The target is a DUF1659 domain-containing protein from Eubacteriales, or possibly one domain of it. Its site is a largely hydrophobic helical face with polar edges, bordered by strands and a loop.

Target sequence: MAVVSTPNASSIKVKFDHGTDLNGDRVIKTKTYSSIKSGATNDNVMSVVIALSDLQQHTLCGTNRLDNSSLSE

Starting nanobody: QVQLVESGGGVVQPGRSLRLSCAASGFTDLPLFMGWYRQAPGKQRELVASIIPIFNDINYADSVKGRFTISRDNSKNTMYLQMNSLKPEDTAVYYCATLTRSYRTGRIYFHWGQGTQVTVSS

Predicted starting complex, target first:
């Protein structure tokens, strides 16, 4: 009767603001990391994301995490 | 108290190889990012290659993909950059860097080496 939850790899999307294009539209570029270790804490994920934003000139404007789990009996 | 010391730089002809090493000393709380940067005269420092363990991510600048390989030896606390098929455009000072987080304070710290010169010329 026990349901087992098995975590799969997580993904994060990190969004950077690249300013305005020639048409006046905001350019947001997204980098996706899709093999995040399932045990990675949100604190450590955000520490890496903040460090990555500090190492390049574009402004961090969003970070989303998607966790996935398989359920079985 | 983390110190990073690069070695392995030098002068080589185009098409040759070099292997850079980055030895860490002192306590490292939690290495979240490890990378190699380079800075050519008159240019901004650029990321060349990185390892992000919790992301299972190894990344390379487009200009070095297929030629450079980043690796790490945990037993020696050393990071490497294998540079093959070197070009004059690869001439720069190469720096290693790491990101750690202190569990005591929660603060993140960047640590930089002093750099090692790589010159590719005929």
């Amino acid at each position: 009767m026990a349901v087992v939850s098995t975590p799969n790899a997580s993904s994060i999307k990190v969004k950077f603001d690249h300013g305005t294009d020639l048409n006046g539209d905001r350019v947001i570029k997204t980098k996706t990391y899709s093999s995040i270790k399932s045990g990675a804490t949100n604190d450590n994920v955000m520490s890496v994301v903040i460090a990555l934003s500090d190492l390049q000139q574009h402004t961090l404007c969003g970070t989303n995490r998607l966790d996935n789990s398989s359920l079985s009996e | 108290q983390v110190q990073l010391v690069e070695s392995g730089g030098g002068v080589v002809q185009p098409g040759r190889s070099l292997r850079l090493s980055c030895a860490a000393s002192g306590f490292t709380d939690l290495p979240l990012f490890m990378g190699w940067y380079r800075q050519a005269p008159g240019k901004q420092r650029e990321l060349v290659a990185s390892i992000i363990p919790i992301f299972n991510d190894i990344n390379y600048a487009d200009s070095v993909k297929g030629r450079f390989t980043i690796s790490r030896d945990n037993s020696k606390n050393t990071m490497y950059l294998q540079m093959n098929s070197l070009k004059p455009e690869d001439t720069a000072v190469y720096y290693c860097a790491t990101l750690t987080r202190s569990y005591r304070t929660g603060r993140i710290y960047f640590h930089w080496g002093q750099g090692t010169q790589v010159t590719v010329s005929s």

Every structure and outcome here is a computed prediction, unmeasured and possibly mistaken. Each variant alters the working design, the best nanobody so far, and is compared with it. Numbering is sequential along each chain.

Is the asparagine 56 to glycine variant better, worse or a tie? It is predicted to be worse. In CDR2, Asn56 hydrogen-bonds to the backbone of target Ser35 and touches target Lys37. The variant cannot be placed reliably, perhaps because glycine removes the side chain and loosens the loop.

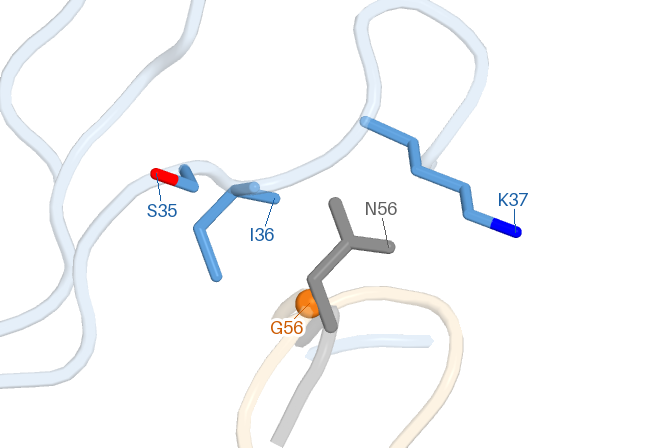
Asparagine 56 (gray) to glycine (orange), with target Ser35, Ile36 and Lys37 (blue). Throughout, dashed lines are the polar contacts of just the one model drawn; the description keeps to bonds found in a majority of the models.

Does changing arginine 101 to isoleucine make binding tighter or looser? Far looser, the prediction says. This CDR3 arginine donates a hydrogen bond to the backbone of target Asp43. Isoleucine's side chain cannot, which may explain why no clear binding mode emerges.

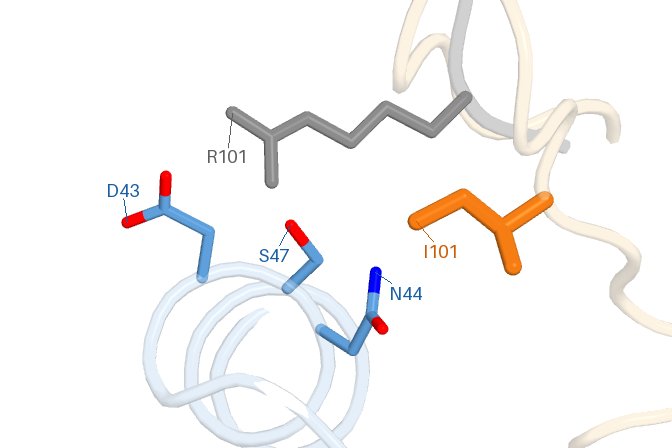
Arginine 101 to isoleucine, with target Asp43, Asn44 and Ser47.

Do phenylalanine 55 to glutamate and aspartate 57 to methionine raise, lower or preserve binding? They sharply lower predicted binding. Both original CDR2 residues touch target Tyr33, and Phe55 also meets target Ile36, Val45 and Val48. The new arrangement is uncertain, but burying a charge there is probably costly.

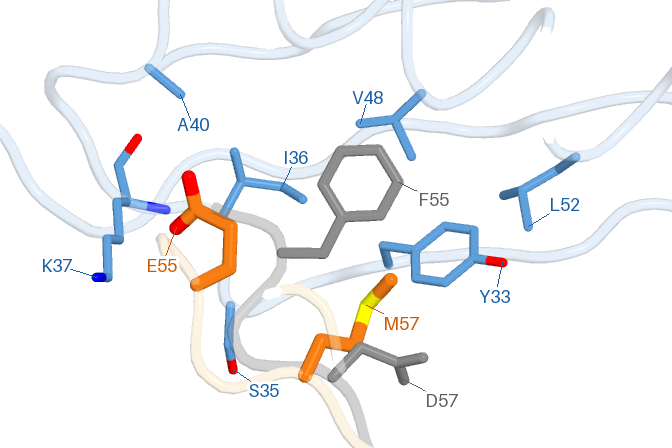
Phenylalanine 55 to glutamate and aspartate 57 to methionine, overlaid on the earlier pose near target Tyr33, Ile36 and Val48.

Is leucine 32 to tryptophan better, worse or level? Worse, as modelled. Leu32 in CDR1 rests against target Asn44 and Val48. The variant finds no convincing fit, suggesting that tryptophan is too bulky here.

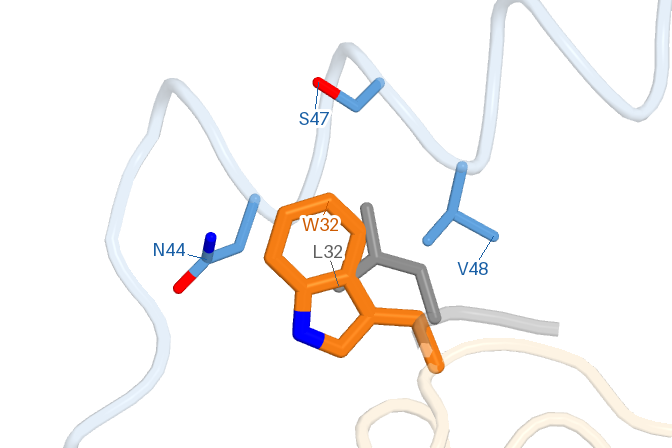
Leucine 32 to tryptophan, with target Asn44, Ser47 and Val48.

With isoleucine 52 to valine, arginine 101 to leucine and tyrosine 103 to phenylalanine, is binding tighter or looser? It is expected to be much looser. Binder Ile52 contacts target Val48 and Leu52, while binder Tyr103 only grazes target Asn44. No dependable structure results, though losing the hydrogen bond from position 101 is again a plausible cause.

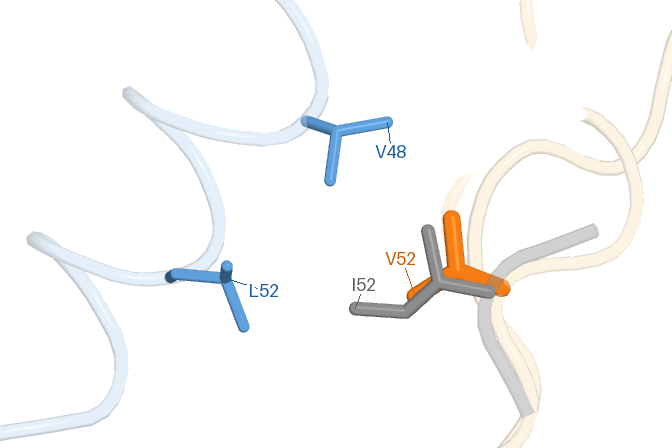
Isoleucine 52 to valine, overlaid on the earlier pose near target Val48 and Leu52.

Does phenylalanine 55 to serine raise, lower or preserve affinity? Computed affinity falls steeply. Small, polar serine probably leaves empty the hydrophobic pocket formed by target Tyr33, Ile36, Val45 and Val48. The variant has no reliable fit, and this lone substitution points to the ring as an anchor.

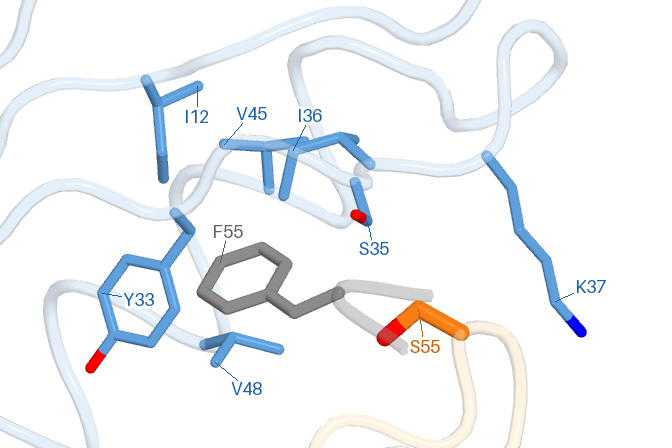
Phenylalanine 55 to serine, overlaid on the earlier pose near target Tyr33, Ile36, Val45 and Val48.

Is a variant with isoleucine 52 to leucine, proline 53 to serine and leucine 99 to glutamine better, worse or a tie? It is predicted to be far worse, and its placement is unclear. Binder Pro53 scarcely reaches target Lys37 but may stiffen CDR2, and glutamine puts a polar group where binder Leu99 meets target Ala51. No single substitution can be blamed.

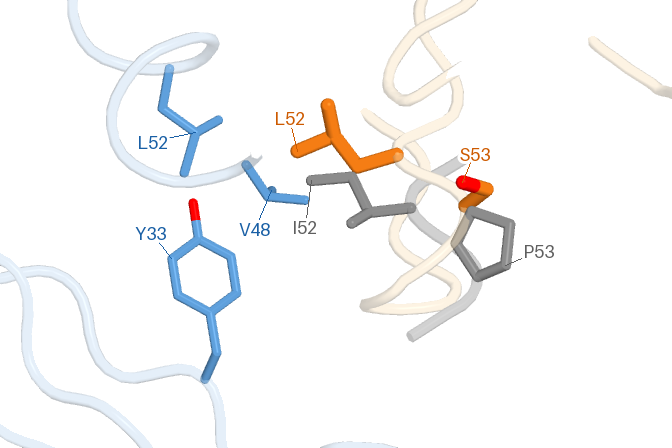
Isoleucine 52 to leucine and proline 53 to serine, with target Tyr33, Val48 and Leu52.

Do leucine 30 to valine, isoleucine 52 to histidine and asparagine 59 to arginine tighten or loosen binding? They greatly loosen modelled binding. Binder Leu30 and Asn59 only brush target Asn44 and Lys31, respectively. The new contacts are unknown, but polar histidine may sit poorly against target Val48 and Leu52.

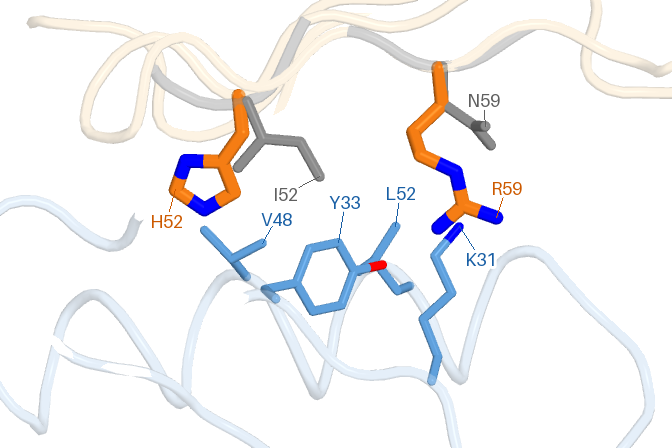
Isoleucine 52 to histidine and asparagine 59 to arginine, overlaid on the earlier pose near target Lys31, Val48 and Leu52.

Do isoleucine 54 to leucine and arginine 101 to lysine raise, lower or preserve binding? They raise predicted binding, and both enter the working design. In CDR2, Leu54 keeps the backbone hydrogen bond to target Lys37 and the contacts with Ala40, Asn44 and Val45, and also reaches Val48. Binder Lys101 hydrogen-bonds to target Ser47 in place of Asp43. Nearby, binder Leu32 shifts from target Asn44 to Ser47 and Ala51, and binder Ile52 from target Val48 to Tyr33. Either substitution could account for the gain.

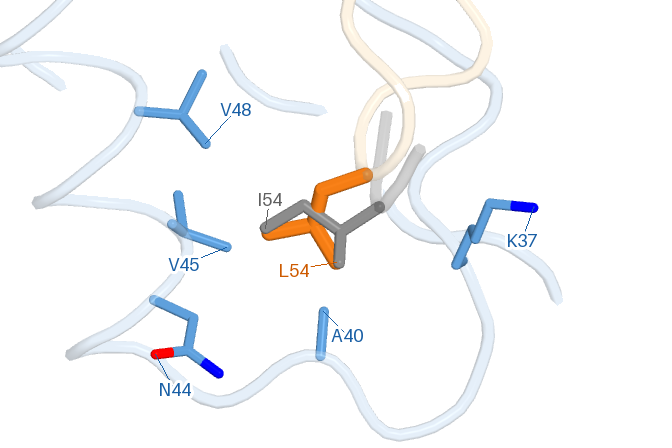
Isoleucine 54 to leucine, with target Lys37, Ala40, Asn44, Val45 and Val48.

Is aspartate 57 to glutamate with lysine 101 to arginine better, worse or level? Far worse, by prediction. Binder Glu57 still touches target Tyr33, and Arg101 hydrogen-bonds to target Asn44 and Ser47. Binder Leu32 and Ile52 return to their earlier partners, hinting at a less favorable seating, but the contacts do not explain so large a drop.

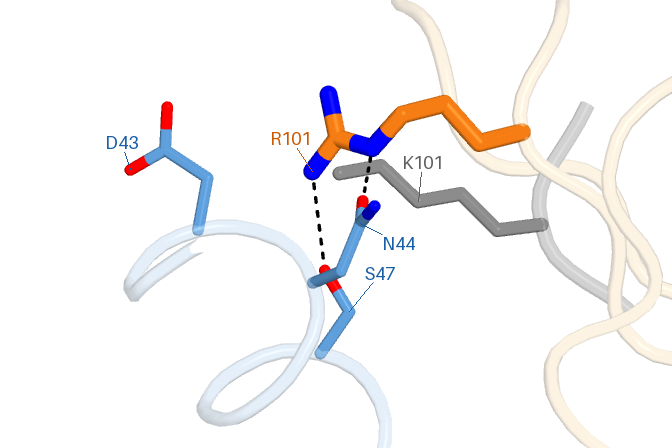
Lysine 101 to arginine, with target Asp43, Asn44 and Ser47.

With leucine 30 to serine, leucine 99 to isoleucine and phenylalanine 110 to arginine, is binding tighter or looser? It is computed to be tighter, and all three are kept. In CDR3, Phe110 hardly meets target Leu55, whereas Arg110 hydrogen-bonds to the backbone of target Asp54, an acidic residue that should suit its charge. Binder Ile99 retains target Ala51 and Leu55, and binder Ser30 gives up target Asn44. Binder Phe55 also gains target Val49 and Leu52. Each substitution's share is unknown.

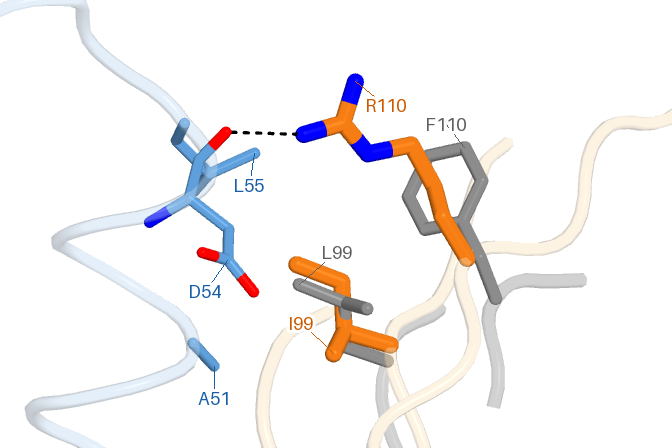
Leucine 99 to isoleucine and phenylalanine 110 to arginine, with target Ala51, Asp54 and Leu55.

Do leucine 54 to isoleucine and phenylalanine 55 to methionine raise, lower or preserve affinity? They lower expected affinity markedly, leaving no trustworthy structure. Binder Leu54 and Phe55 together cover target Val45 and Val48. Both replacements are hydrophobic, so shape probably matters here too.

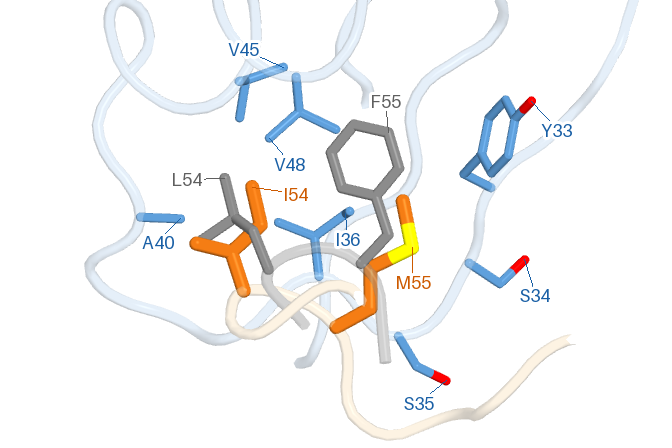
Leucine 54 to isoleucine and phenylalanine 55 to methionine, with target Tyr33, Ile36, Val45 and Val48.

Is combining phenylalanine 33 to valine, phenylalanine 55 to tryptophan and asparagine 56 to aspartate better, worse or a tie? Much worse, as modelled. Binder Val33 keeps target Leu55 and adds Ala51, while binder Trp55 gains target Ile12 but loses Val49 and Leu52. Binder Asp56 drops the hydrogen bond to target Ser35, and binder Leu54 leaves target Ala40, Asn44 and Val45. The larger ring or the new charge may unseat CDR2.

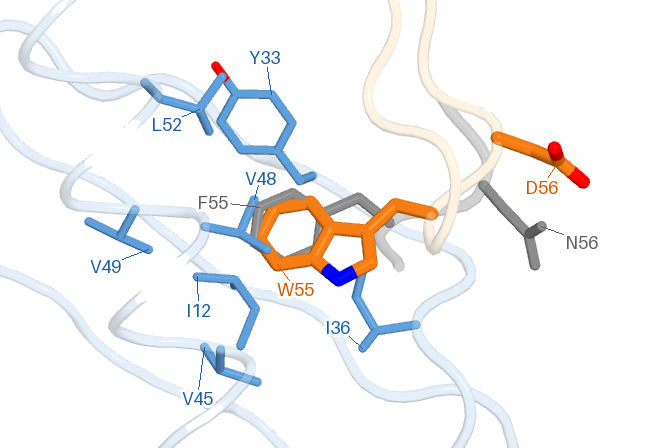
Phenylalanine 55 to tryptophan and asparagine 56 to aspartate, with target Ile12, Tyr33, Ile36 and Val48.

Do leucine 32 to isoleucine, phenylalanine 55 to leucine and isoleucine 108 to leucine tighten or loosen binding? Predicted binding is far looser. The binder's new Leu55 reaches target Ile12 but loses Ile36, Val45 and Val49, suggesting an underfilled pocket. Binder Ile32 also loses target Ala51, while binder Leu108 keeps target Ile50 and adds Ser47, so the cause may be shared.

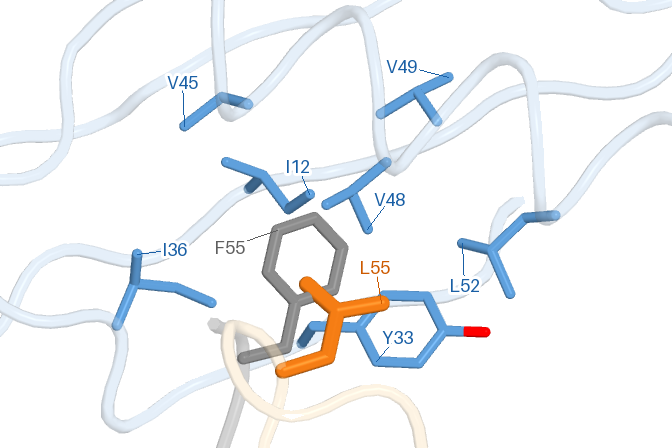
Phenylalanine 55 to leucine, with target Ile12, Tyr33, Ile36, Val45 and Val49.

Does phenylalanine 33 to tryptophan raise, lower or preserve binding? It raises computed binding and joins the working design. Both rings lie against target Leu55, and binder Ile108 now touches target Ser47. The broader ring may cover the leucine more fully, though the contacts change too little to say.

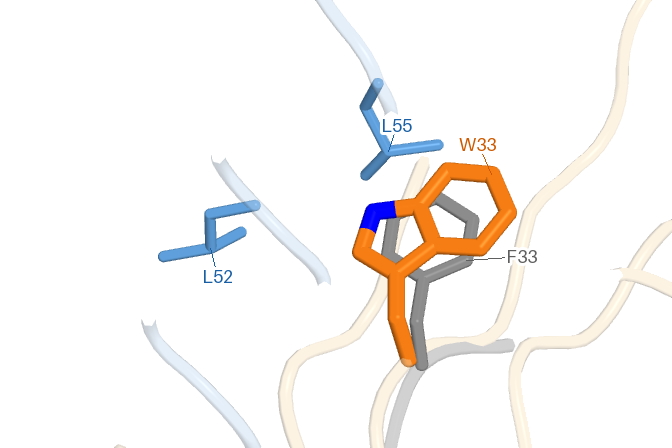
Phenylalanine 33 to tryptophan, with target Leu52 and Leu55.

Is isoleucine 52 to valine with isoleucine 108 to leucine better, worse or a tie? The prediction is roughly a tie, so the working design stands. Binder Ile52 rests on target Tyr33 and Leu52, whereas valine only skims Val48 and Leu52. Binder Leu108 keeps target Ile50 and Ala51 but loses Ser47. A salt bridge from binder Arg110 to target Asp54 also disappears, suggesting that it is dispensable.

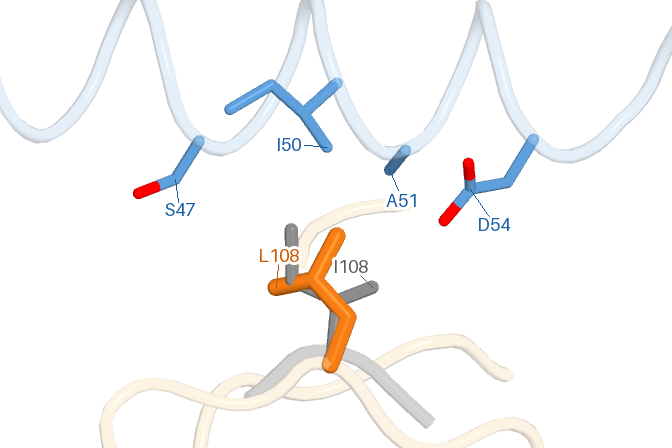
Isoleucine 108 to leucine, with target Ser47, Ile50, Ala51 and Asp54.

With tryptophan 33 to phenylalanine, lysine 101 to methionine and tyrosine 109 to serine, is binding tighter or looser? It is expected to be much looser. Binder Phe33 still meets target Leu55 but undoes a favorable substitution, and Met101 touches target Ser47 without hydrogen-bonding to it. Both may contribute. The salt bridge to target Asp54 is also lost, while binder position 109 makes no lasting contact in either form.

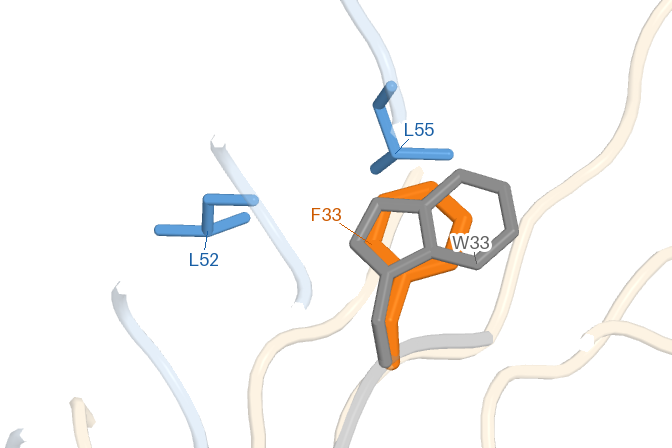
Tryptophan 33 to phenylalanine, with target Leu52 and Leu55.

Do leucine 32 to valine, leucine 54 to phenylalanine and phenylalanine 55 to isoleucine raise, lower or preserve affinity? Modelled affinity drops sharply, with no clear binding mode. All three original side chains converge on target Val48, and resizing them together probably spoils their fit.

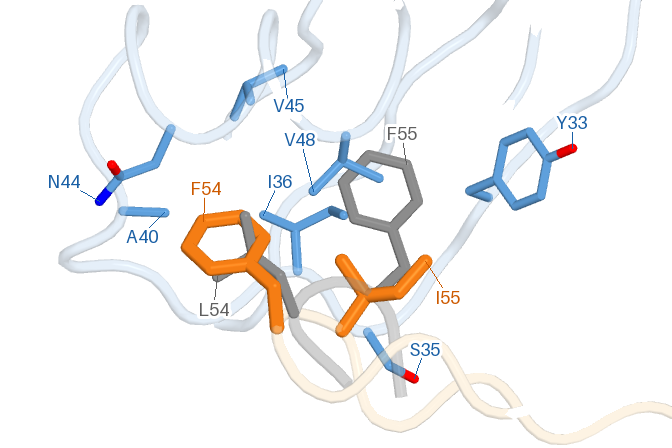
Leucine 54 to phenylalanine and phenylalanine 55 to isoleucine, with target Tyr33, Ala40, Val45 and Val48.

Is tryptophan 33 to isoleucine with leucine 54 to methionine better, worse or level? It is predicted to be far worse. Binder Ile33 touches target Ala51 and Leu52 as well as Leu55, and Met54 keeps leucine's partners. Binder Phe55 loses target Ile12, and the salt bridge to target Asp54 breaks. These contacts explain the drop poorly, though losing the broad ring or adding a flexible chain may matter.

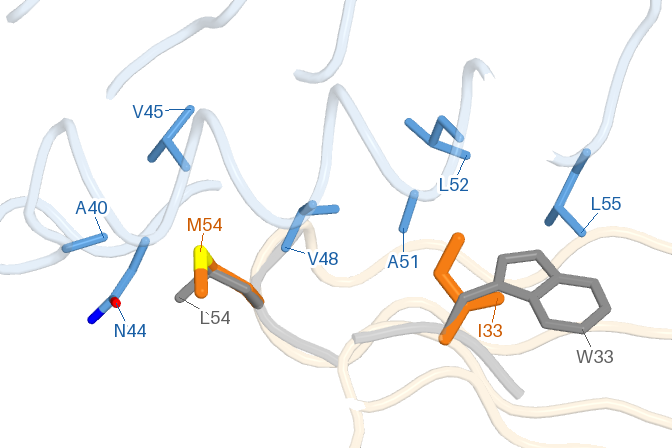
Tryptophan 33 to isoleucine and leucine 54 to methionine, with target Ala40, Val48, Ala51 and Leu55.

The best design carries Ser30, Trp33, Leu54, Ile99, Lys101 and Arg110. It is predicted to bind far better than the start, with moderate confidence in its modelled interface.

Final nanobody: QVQLVESGGGVVQPGRSLRLSCAASGFTDSPLWMGWYRQAPGKQRELVASIIPLFNDINYADSVKGRFTISRDNSKNTMYLQMNSLKPEDTAVYYCATITKSYRTGRIYRHWGQGTQVTVSS

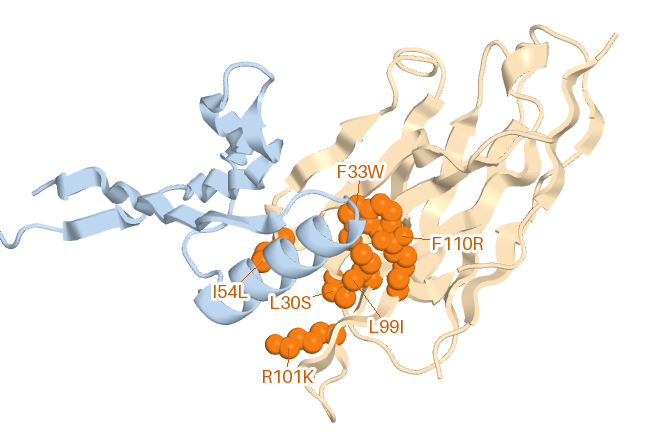
The final complex, with the target pale blue, the binder pale orange and the side chains that differ from the start as orange spheres.

The predictions favor a closely fitted hydrophobic core in CDR2. Binder Phe55 fills the pocket lined by target Ile12, Tyr33, Ile36, Val45, Val48 and Leu52, with binder Leu54 beside it. Along the helix, they favor medium aliphatic side chains at binder positions 32, 52, 99 and 108, and tryptophan at 33 against target Leu55.

At the edges, they favor hydrogen-bond donors: binder Asn56 for the backbone of target Ser35, Lys101 for target Ser47 and, less certainly, Arg110 for target Asp54. They argue against replacing binder Phe55, adding bulk at 32, removing the side chain at 56 or making 101 hydrophobic.